User: Which surface of its target does this 64-residue minibinder cover? The target is YdfG, an NADP-dependent 3-hydroxy acid dehydrogenase from Lachnospiraceae.

Target sequence: MKIAIVTGASSGMGREFARQIPRLYQSLDEIWLVARRTERLKELKEELPIPVRIFDGDLERDYIYEKIDRELFLTKSDVRMLVNSAGFGKVGVFKDAEQKEQLSMIRVNCEALTKMCMVCMPYLSKGSRILNLASVAAFTPQPGFAVYAASKAYVYNFSRALQEELRKDGVSVTAVCPGPVRTEFFLRSGELAGDSRKFVKAEAKDVVRQALKDAVMRKGDSVYSLPMKAGKLASRLCPAGLVAYVMGRINHV

Starting binder: MSDEEIDALTPNELIDMINAILDKGDKMTPEDADLLNRLVKRLFEHWDEYERNPALLFAAYARR

Modelled complex:
Amino acid sequence: MKIAIVTGASSGMGREFARQIPRLYQSLDEIWLVARRTERLKELKEELPIPVRIFDGDLERDYIYEKIDRELFLTKSDVRMLVNSAGFGKVGVFKDAEQKEQLSMIRVNCEALTKMCMVCMPYLSKGSRILNLASVAAFTPQPGFAVYAASKAYVYNFSRALQEELRKDGVSVTAVCPGPVRTEFFLRSGELAGDSRKFVKAEAKDVVRQALKDAVMRKGDSVYSLPMKAGKLASRLCPAGLVAYVMGRINHV
Amino acid sequence: MSDEEIDALTPNELIDMINAILDKGDKMTPEDADLLNRLVKRLFEHWDEYERNPALLFAAYARR
Repeated sequence: MKIAIVTGASSGMGREFARQIPRLYQSLDEIWLVARRTERLKELKEELPIPVRIFDGDLERDYIYEKIDRELFLTKSDVRMLVNSAGFGKVGVFKDAEQKEQLSMIRVNCEALTKMCMVCMPYLSKGSRILNLASVAAFTPQPGFAVYAASKAYVYNFSRALQEELRKDGVSVTAVCPGPVRTEFFLRSGELAGDSRKFVKAEAKDVVRQALKDAVMRKGDSVYSLPMKAGKLASRLCPAGLVAYVMGRINHV
Repeated sequence: MSDEEIDALTPNELIDMINAILDKGDKMTPEDADLLNRLVKRLFEHWDEYERNPALLFAAYARR
């Protein structure tokens, strides 16, 4: 059975991935949606042109991975695409931040993504694609957003290494690095900085379209828009101390 | 391969041909790279059409 799996599917980026994947892979038998908010997943199921399997649950708990693993084994599935889009961020100076939320960002953004890759690994085959949601925050230290940026740097570096490891197997990994996107995350987390952060916010549908195009091409990363691509290049050419100082000024910390 | 031949390919056929070219890795010729770009362009023309007209996507799945 040929499938795609999308985590974080009840939210803006993950939901949009689930909507757009059937336009590429018309040979898929099912799409598997993984998120906490069951009713949002049921609504999304009604929009899709193929059968949907819902895995509602908490990615911080082992039970959800055991259920997915069992279903992959029983169905003898071929995972054509895995999208790890579950994640969240919290703005705040580290010493003032709520400690459980800071640790939860690591468990969801890093550990959950890693576990999903582990669970799916036996079911990937030649031509399979993994898309991992990093962020442009992966490229620079982010004073006032430190744990989130570090978690996305984990995702970016893990994804780039895994792509090289899986190349001989014909499996590709794309680190998706969006900037500011008009989603529930951006609206609820608050803005980090003043006027220097007033880039035009990208629509989730356009970011996802570009990410899927880059994944089809088997690119190692997907950085949406020219300003974000320029920022990535600049961050790699500058000393880390200078970048952190500049970002502290931009983030008003 | 002609533009008319590419225009007749389904999304599944386009994906298969794209994968075949990408599997060449370092053996990809400039002609392969040109064909790859044209195939990807066509795939995302289907995409844009499905965005504008979702009924076409549902009809494609009903026929399989």

Model: It covers two target helices and their neighboring loops. Target Leu24, Tyr25, Val216 and Met217 offer nonpolar surface, bordered by basic Arg23, Lys126, Arg129, Arg209 and Arg218. The structures, and every verdict on whether a mutation strengthens, weakens or maintains binding, are computed rather than measured.

User: Binder Phe44, in helix 3, touches target Leu24, Arg209 and Lys213, while binder Phe58, in helix 4, touches target Leu48 and Pro49. After Phe44Leu and Phe58Leu, is binding more or less avid?

Model: Much less avid, the predictions suggest, and no reliable bound arrangement emerges. Leucine may be too small to replace these broad rings, though either mutation could be responsible. The starting design remains the current lead.

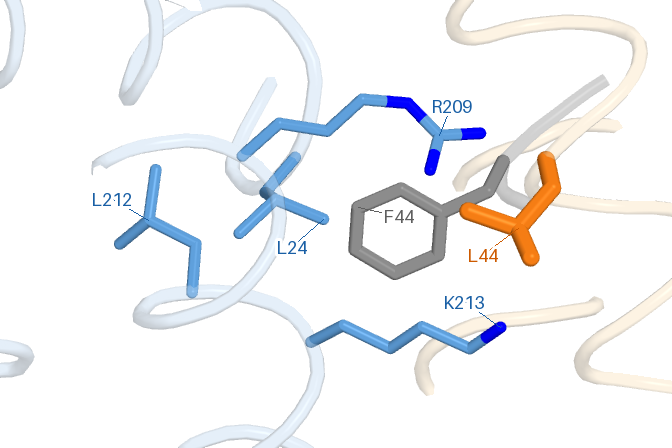
Phe44Leu overlaid on the starting pose near target Leu24, Arg209, Leu212 and Lys213, with the old side chain gray, the new one orange and target residues blue. Here and below, any dashes link polar atoms that lie close in one sampled model; the text counts only contacts that most of the models share.

User: Binder Ile15, in helix 2, rests against target Tyr25. Does Ile15Trp help, hurt or make no difference?

Model: It is predicted to help, and this variant becomes the current lead. Tryptophan keeps the contact and also reaches target Arg129 and Val216, so its larger ring plausibly covers more surface. Binder Asn19 gains a hydrogen bond to target Arg218, although binder Asn12 and Tyr61 lose backbone bonds to target Gln26 and Tyr25, respectively.

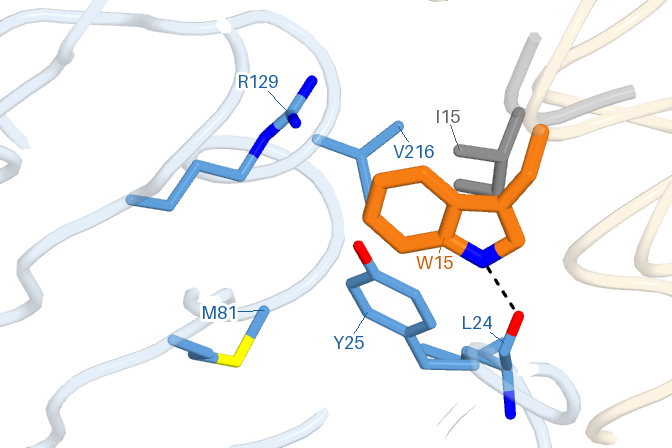
Ile15Trp with target Leu24, Tyr25, Arg129 and Val216.

User: Binder Leu22, in helix 2, meets target Met217 and Arg218, and binder Leu43, in helix 3, meets target Leu24. Does combining Leu22Val and Leu43Met sacrifice binding strength?

Model: Yes, predicted strength falls, so neither is kept. The methionine adds contact with target Val216, but the shorter valine no longer reaches target Met217. Binder Ile18 and Val40 also lose nonpolar contacts, and binder Asn19 loses its bond to target Arg218. The pair probably loosens the fit along this target helix.

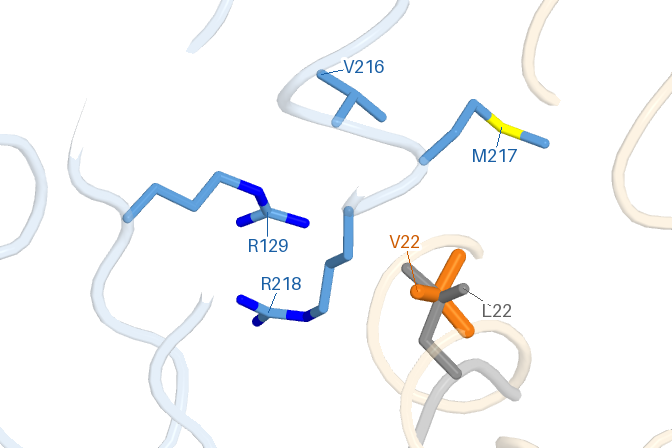
Leu22Val with target Arg129, Val216, Met217 and Arg218.

User: Binder Asn19, in helix 2, hydrogen-bonds to target Arg129 and Arg218. Binder Val40, in helix 3, lies against target Lys213 and Met217. What affinity change is expected from Asn19Ser with Val40Thr?

Model: A decrease is expected, and the current lead stands. Serine only grazes target Arg218, apparently too short to make those hydrogen bonds. Threonine keeps valine's contacts but brings a hydroxyl to a largely nonpolar spot. Either could contribute.

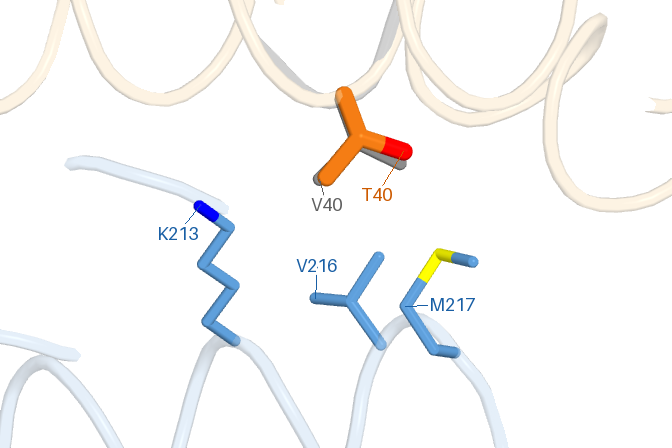
Val40Thr with target Lys213, Val216 and Met217.

User: Binder Leu57, in helix 4, touches target Pro22, Arg23 and Pro49. Does the binder attach better after Leu57Met?

Model: No, it is predicted to attach about as before, and leucine stays. Methionine touches the same residues, and binder Tyr61 regains its bond to the backbone of target Tyr25. The two similarly sized, nonpolar side chains seem interchangeable here.

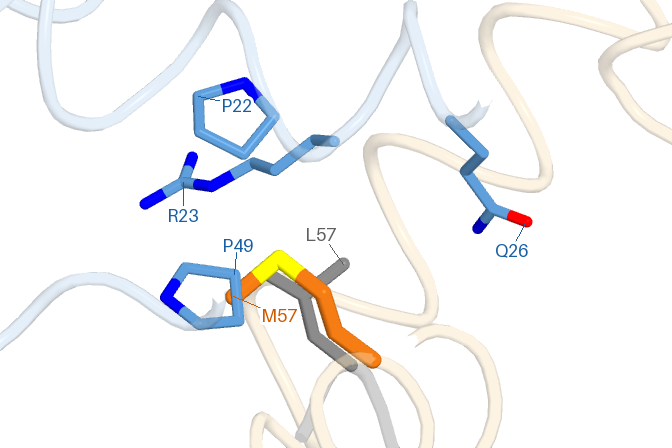
Leu57Met with target Pro22, Arg23, Gln26 and Pro49.

User: Binder Trp47, in helix 3, hydrogen-bonds to target Gln20 and nestles among target Arg23, Leu24 and Arg209. Binder Ala60, in helix 4, just brushes target Gln26. Is binding more or less avid with Trp47Gln and Ala60Val?

Model: Far less avid in the model, which cannot place the binder with confidence. Both are dropped. Glutamine can form hydrogen bonds but lacks a flat ring to lay against leucine and the arginine side chains. That is a likely cause, though the valine cannot be cleared.

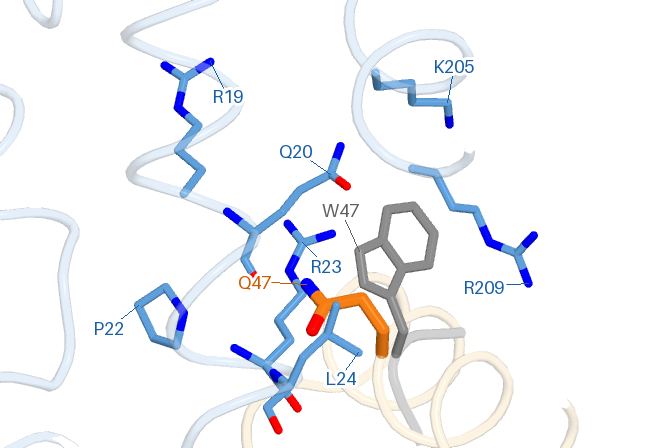
Trp47Gln overlaid on the current lead's pose near target Gln20, Arg23, Leu24 and Arg209.

User: Binder Leu36, in helix 3, touches target Met217. How would you rate Leu36Phe?

Model: It hurts predicted binding, so leucine stays. Phenylalanine still touches target Met217, while binder Phe44 loses contact with target Leu212. The bulkier ring may nudge the helix, but the contacts do not clearly explain the decline.

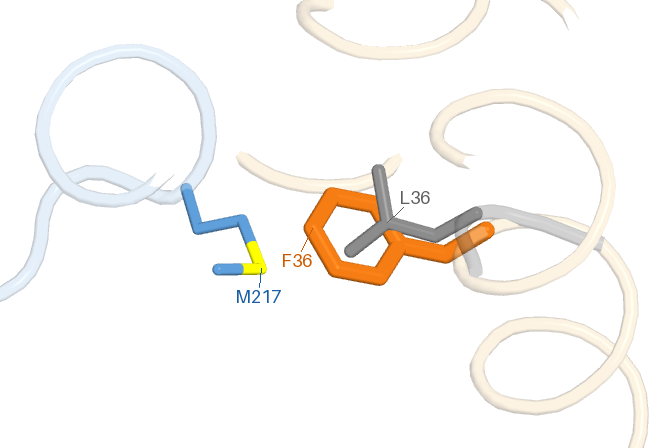
Leu36Phe with target Met217.

User: Binder Asn12, in helix 2, touches target Gln26 and hydrogen-bonds to the backbone of target Ser27. Binder Phe44 now contacts target Leu24, Arg209, Leu212, Lys213 and Val216. Do Asn12Tyr and Phe44Leu together cost binding strength?

Model: Yes, the predicted loss is large, with no dependable docking, and the current lead holds. Both variants containing Phe44Leu fare this badly, which suggests the ring matters. Each has another mutation, however, and here tyrosine could crowd the target loop.

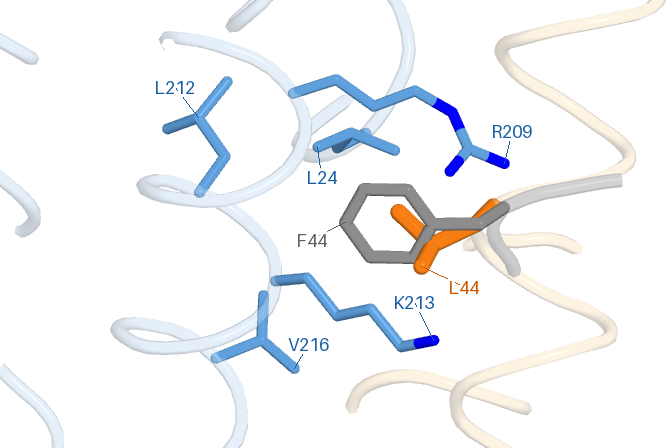
Phe44Leu overlaid on the current lead's pose near target Leu24, Arg209, Leu212, Lys213 and Val216.

User: Binder Asn19 still bonds to target Arg129 and Arg218, and binder Trp47 still sits among target Gln20, Arg23, Leu24 and Arg209. What is the expected affinity change for Asn19Asp with Trp47Tyr?

Model: An increase is expected, so both join Trp15 in the current lead. Aspartate, nearly the same shape as asparagine, turns the hydrogen bonds into salt bridges. Tyrosine preserves tryptophan's contacts, including the bond to target Gln20. Elsewhere, binder Tyr50 and Tyr61 gain interactions with the target loop, while binder Leu36 leaves target Met217. Charge pairing is an appealing explanation, but neither mutation is isolated.

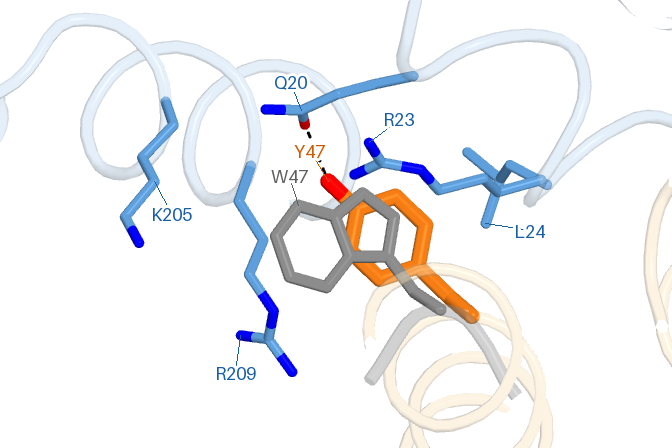
Trp47Tyr with target Gln20, Arg23, Leu24, Lys205 and Arg209.

User: Binder Tyr47 now occupies that site by target Gln20, Arg23, Leu24 and Arg209. Would Tyr47Ser make the binder attach better?

Model: No, it is predicted to attach far less well, without a trustworthy binding position. Tyrosine stays. Serine retains a hydroxyl but has neither the reach nor the ring. With tryptophan and tyrosine both accommodated, this single mutation points to a need for aromatic bulk.

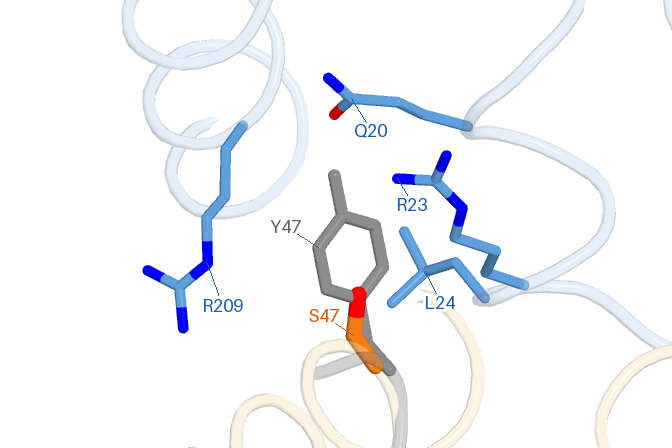
Tyr47Ser overlaid on the current lead's pose near target Gln20, Arg23, Leu24 and Arg209.

User: Binder Trp15 now touches target Leu24, Tyr25, Arg129 and Val216, and hydrogen-bonds to that leucine's backbone. Binder Asp32, in helix 3, has no lasting target contact. After Trp15Ile and Asp32Glu, is binding more or less avid?

Model: Apparently neither, as modelled binding looks unchanged, and the current lead stands. Isoleucine touches only target Tyr25, glutamate stays clear of the interface, and binder Leu36 returns to target Met217. Tryptophan's earlier advantage may matter less now that binder Asp19 and Tyr47 are present.

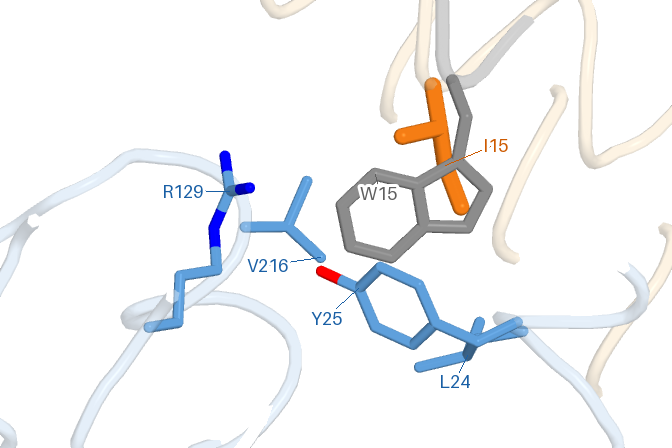
Trp15Ile with target Leu24, Tyr25, Arg129 and Val216.

User: Binder Met17, in helix 2, makes no steady contact with the target, whereas binder Tyr47 lies by target Gln20, Arg23, Leu24 and Arg209. Is Met17Leu with Tyr47Ser helpful, harmful or neutral?

Model: Very harmful to predicted binding, so neither is kept. The binder adopts a different pose, with serine hydrogen-bonding to target Arg129, Arg218 and the backbone of Val216, and the leucine still off the interface. Those new bonds seem a poor substitute for the ring's original contacts.

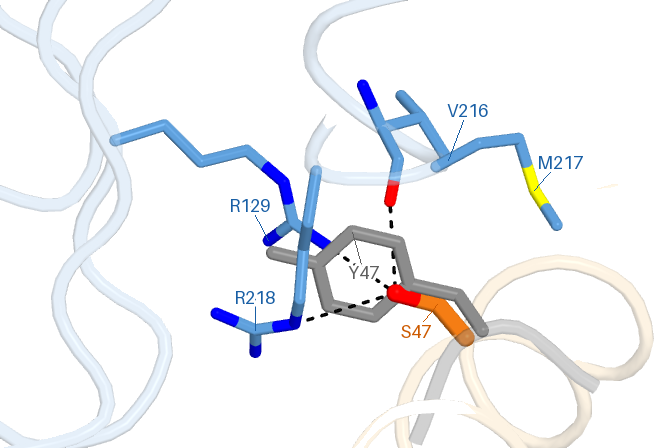
Tyr47Ser, with the current lead overlaid on the variant's pose, near target Arg129, Val216, Met217 and Arg218.

User: Binder Ala20, in helix 2, also lacks a steady target contact. Is strength sacrificed when Ala20Glu accompanies Tyr47Ser, at the site by target Arg23 and Leu24?

Model: Yes, predicted strength drops sharply and the binder's placement is uncertain. The current lead remains. Losing the tyrosine is probably enough to explain this, and extra negative charge near a basic surface does not rescue it.

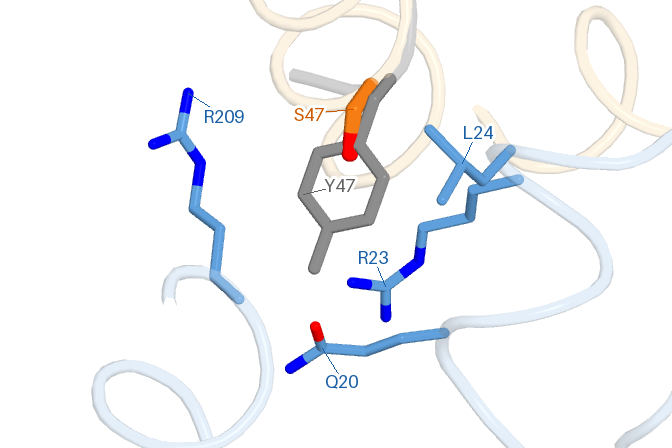
Tyr47Ser overlaid on the current lead's pose near target Gln20, Arg23, Leu24 and Arg209.

User: What affinity change is expected from Met17Leu alone, given that binder Met17 sits off the interface?

Model: None to speak of is predicted, and methionine stays. Leucine makes no steady target contact either. This supports attributing the earlier pair's decline to Tyr47Ser.

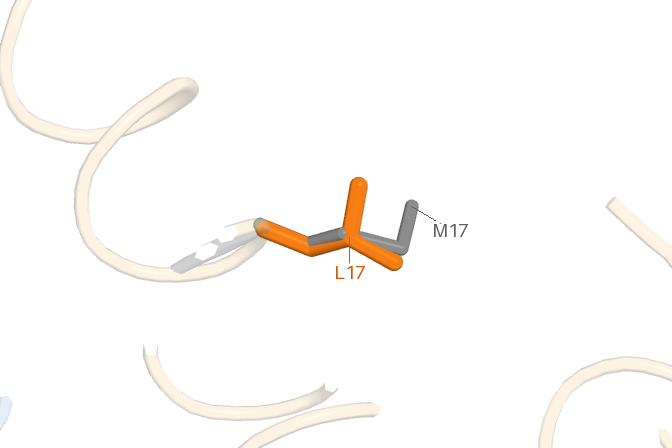
Met17Leu, with no target residue close enough to be drawn.

User: Binder Trp15 spans target Leu24, Tyr25, Arg129 and Val216, while binder His46, in helix 3, has no persistent target contact. Does the binder attach better with Trp15Ile and His46Tyr?

Model: No, predicted attachment is about the same, so neither is adopted. Isoleucine again touches only target Tyr25, and the new tyrosine stays off the interface. Binder Asn12 and Leu36 gain contacts while binder Asp23 and Tyr50 lose some. Such adjustments may offset the missing tryptophan ring.

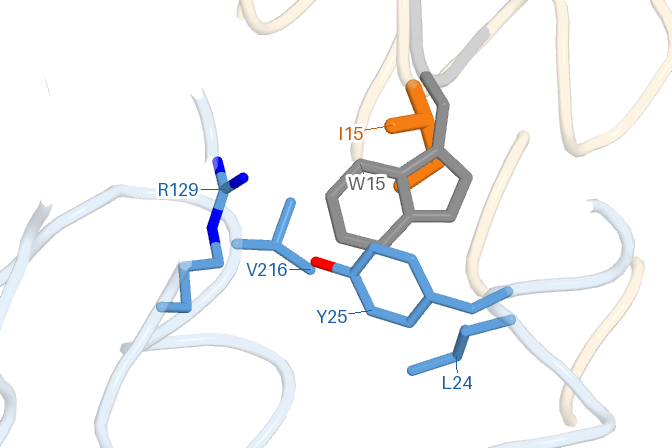
Trp15Ile with target Leu24, Tyr25, Arg129 and Val216.

User: Which design comes out best overall?

Model: The current lead, carrying Ile15Trp, Asn19Asp and Trp47Tyr. It is predicted to bind better than the starting design, with a confidently modelled interface.

Its sequence: MSDEEIDALTPNELWDMIDAILDKGDKMTPEDADLLNRLVKRLFEHYDEYERNPALLFAAYARR

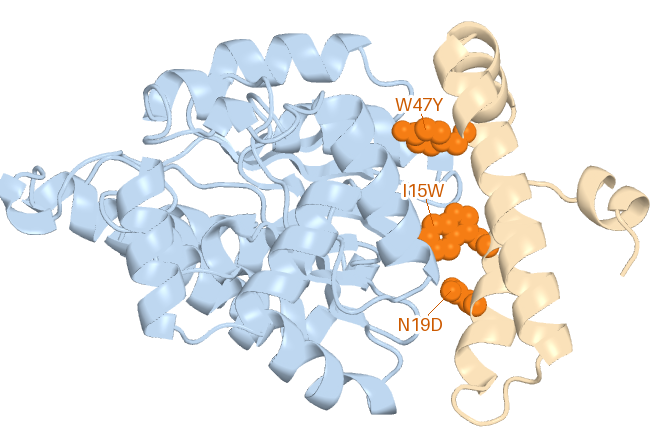
The final complex, with the target pale blue, the binder pale orange and side chains that differ from the start as orange spheres.

User: What does this target want from a binder?

Model: Most clearly, the predictions favor a large aromatic, tyrosine or tryptophan, at binder position 47, against target Arg23, Leu24 and Arg209. They probably also favor phenylalanine at binder position 44, though that evidence comes from paired mutations.

Nonpolar binder residues Leu22, Val40 and Leu43 cover the patch formed by target Leu24, Val216 and Met217. Binder position 15 favors tryptophan initially but later tolerates isoleucine, and position 57 accepts leucine or methionine.

Acidic side chains appear to suit the basic rim, with binder Asp19 facing target Arg129 and Arg218. Binder Asp23, Asp48 and Glu51 also form salt bridges, and binder Tyr61 and Arg64 hold the target loop's backbone, but all of these go untested.

The predictions argue against serine at binder position 47 and phenylalanine at 36. Less decisively, they disfavor glutamine at 47, shrinking positions 19, 22, 44 or 58, tyrosine at 12 and a polar residue at 40.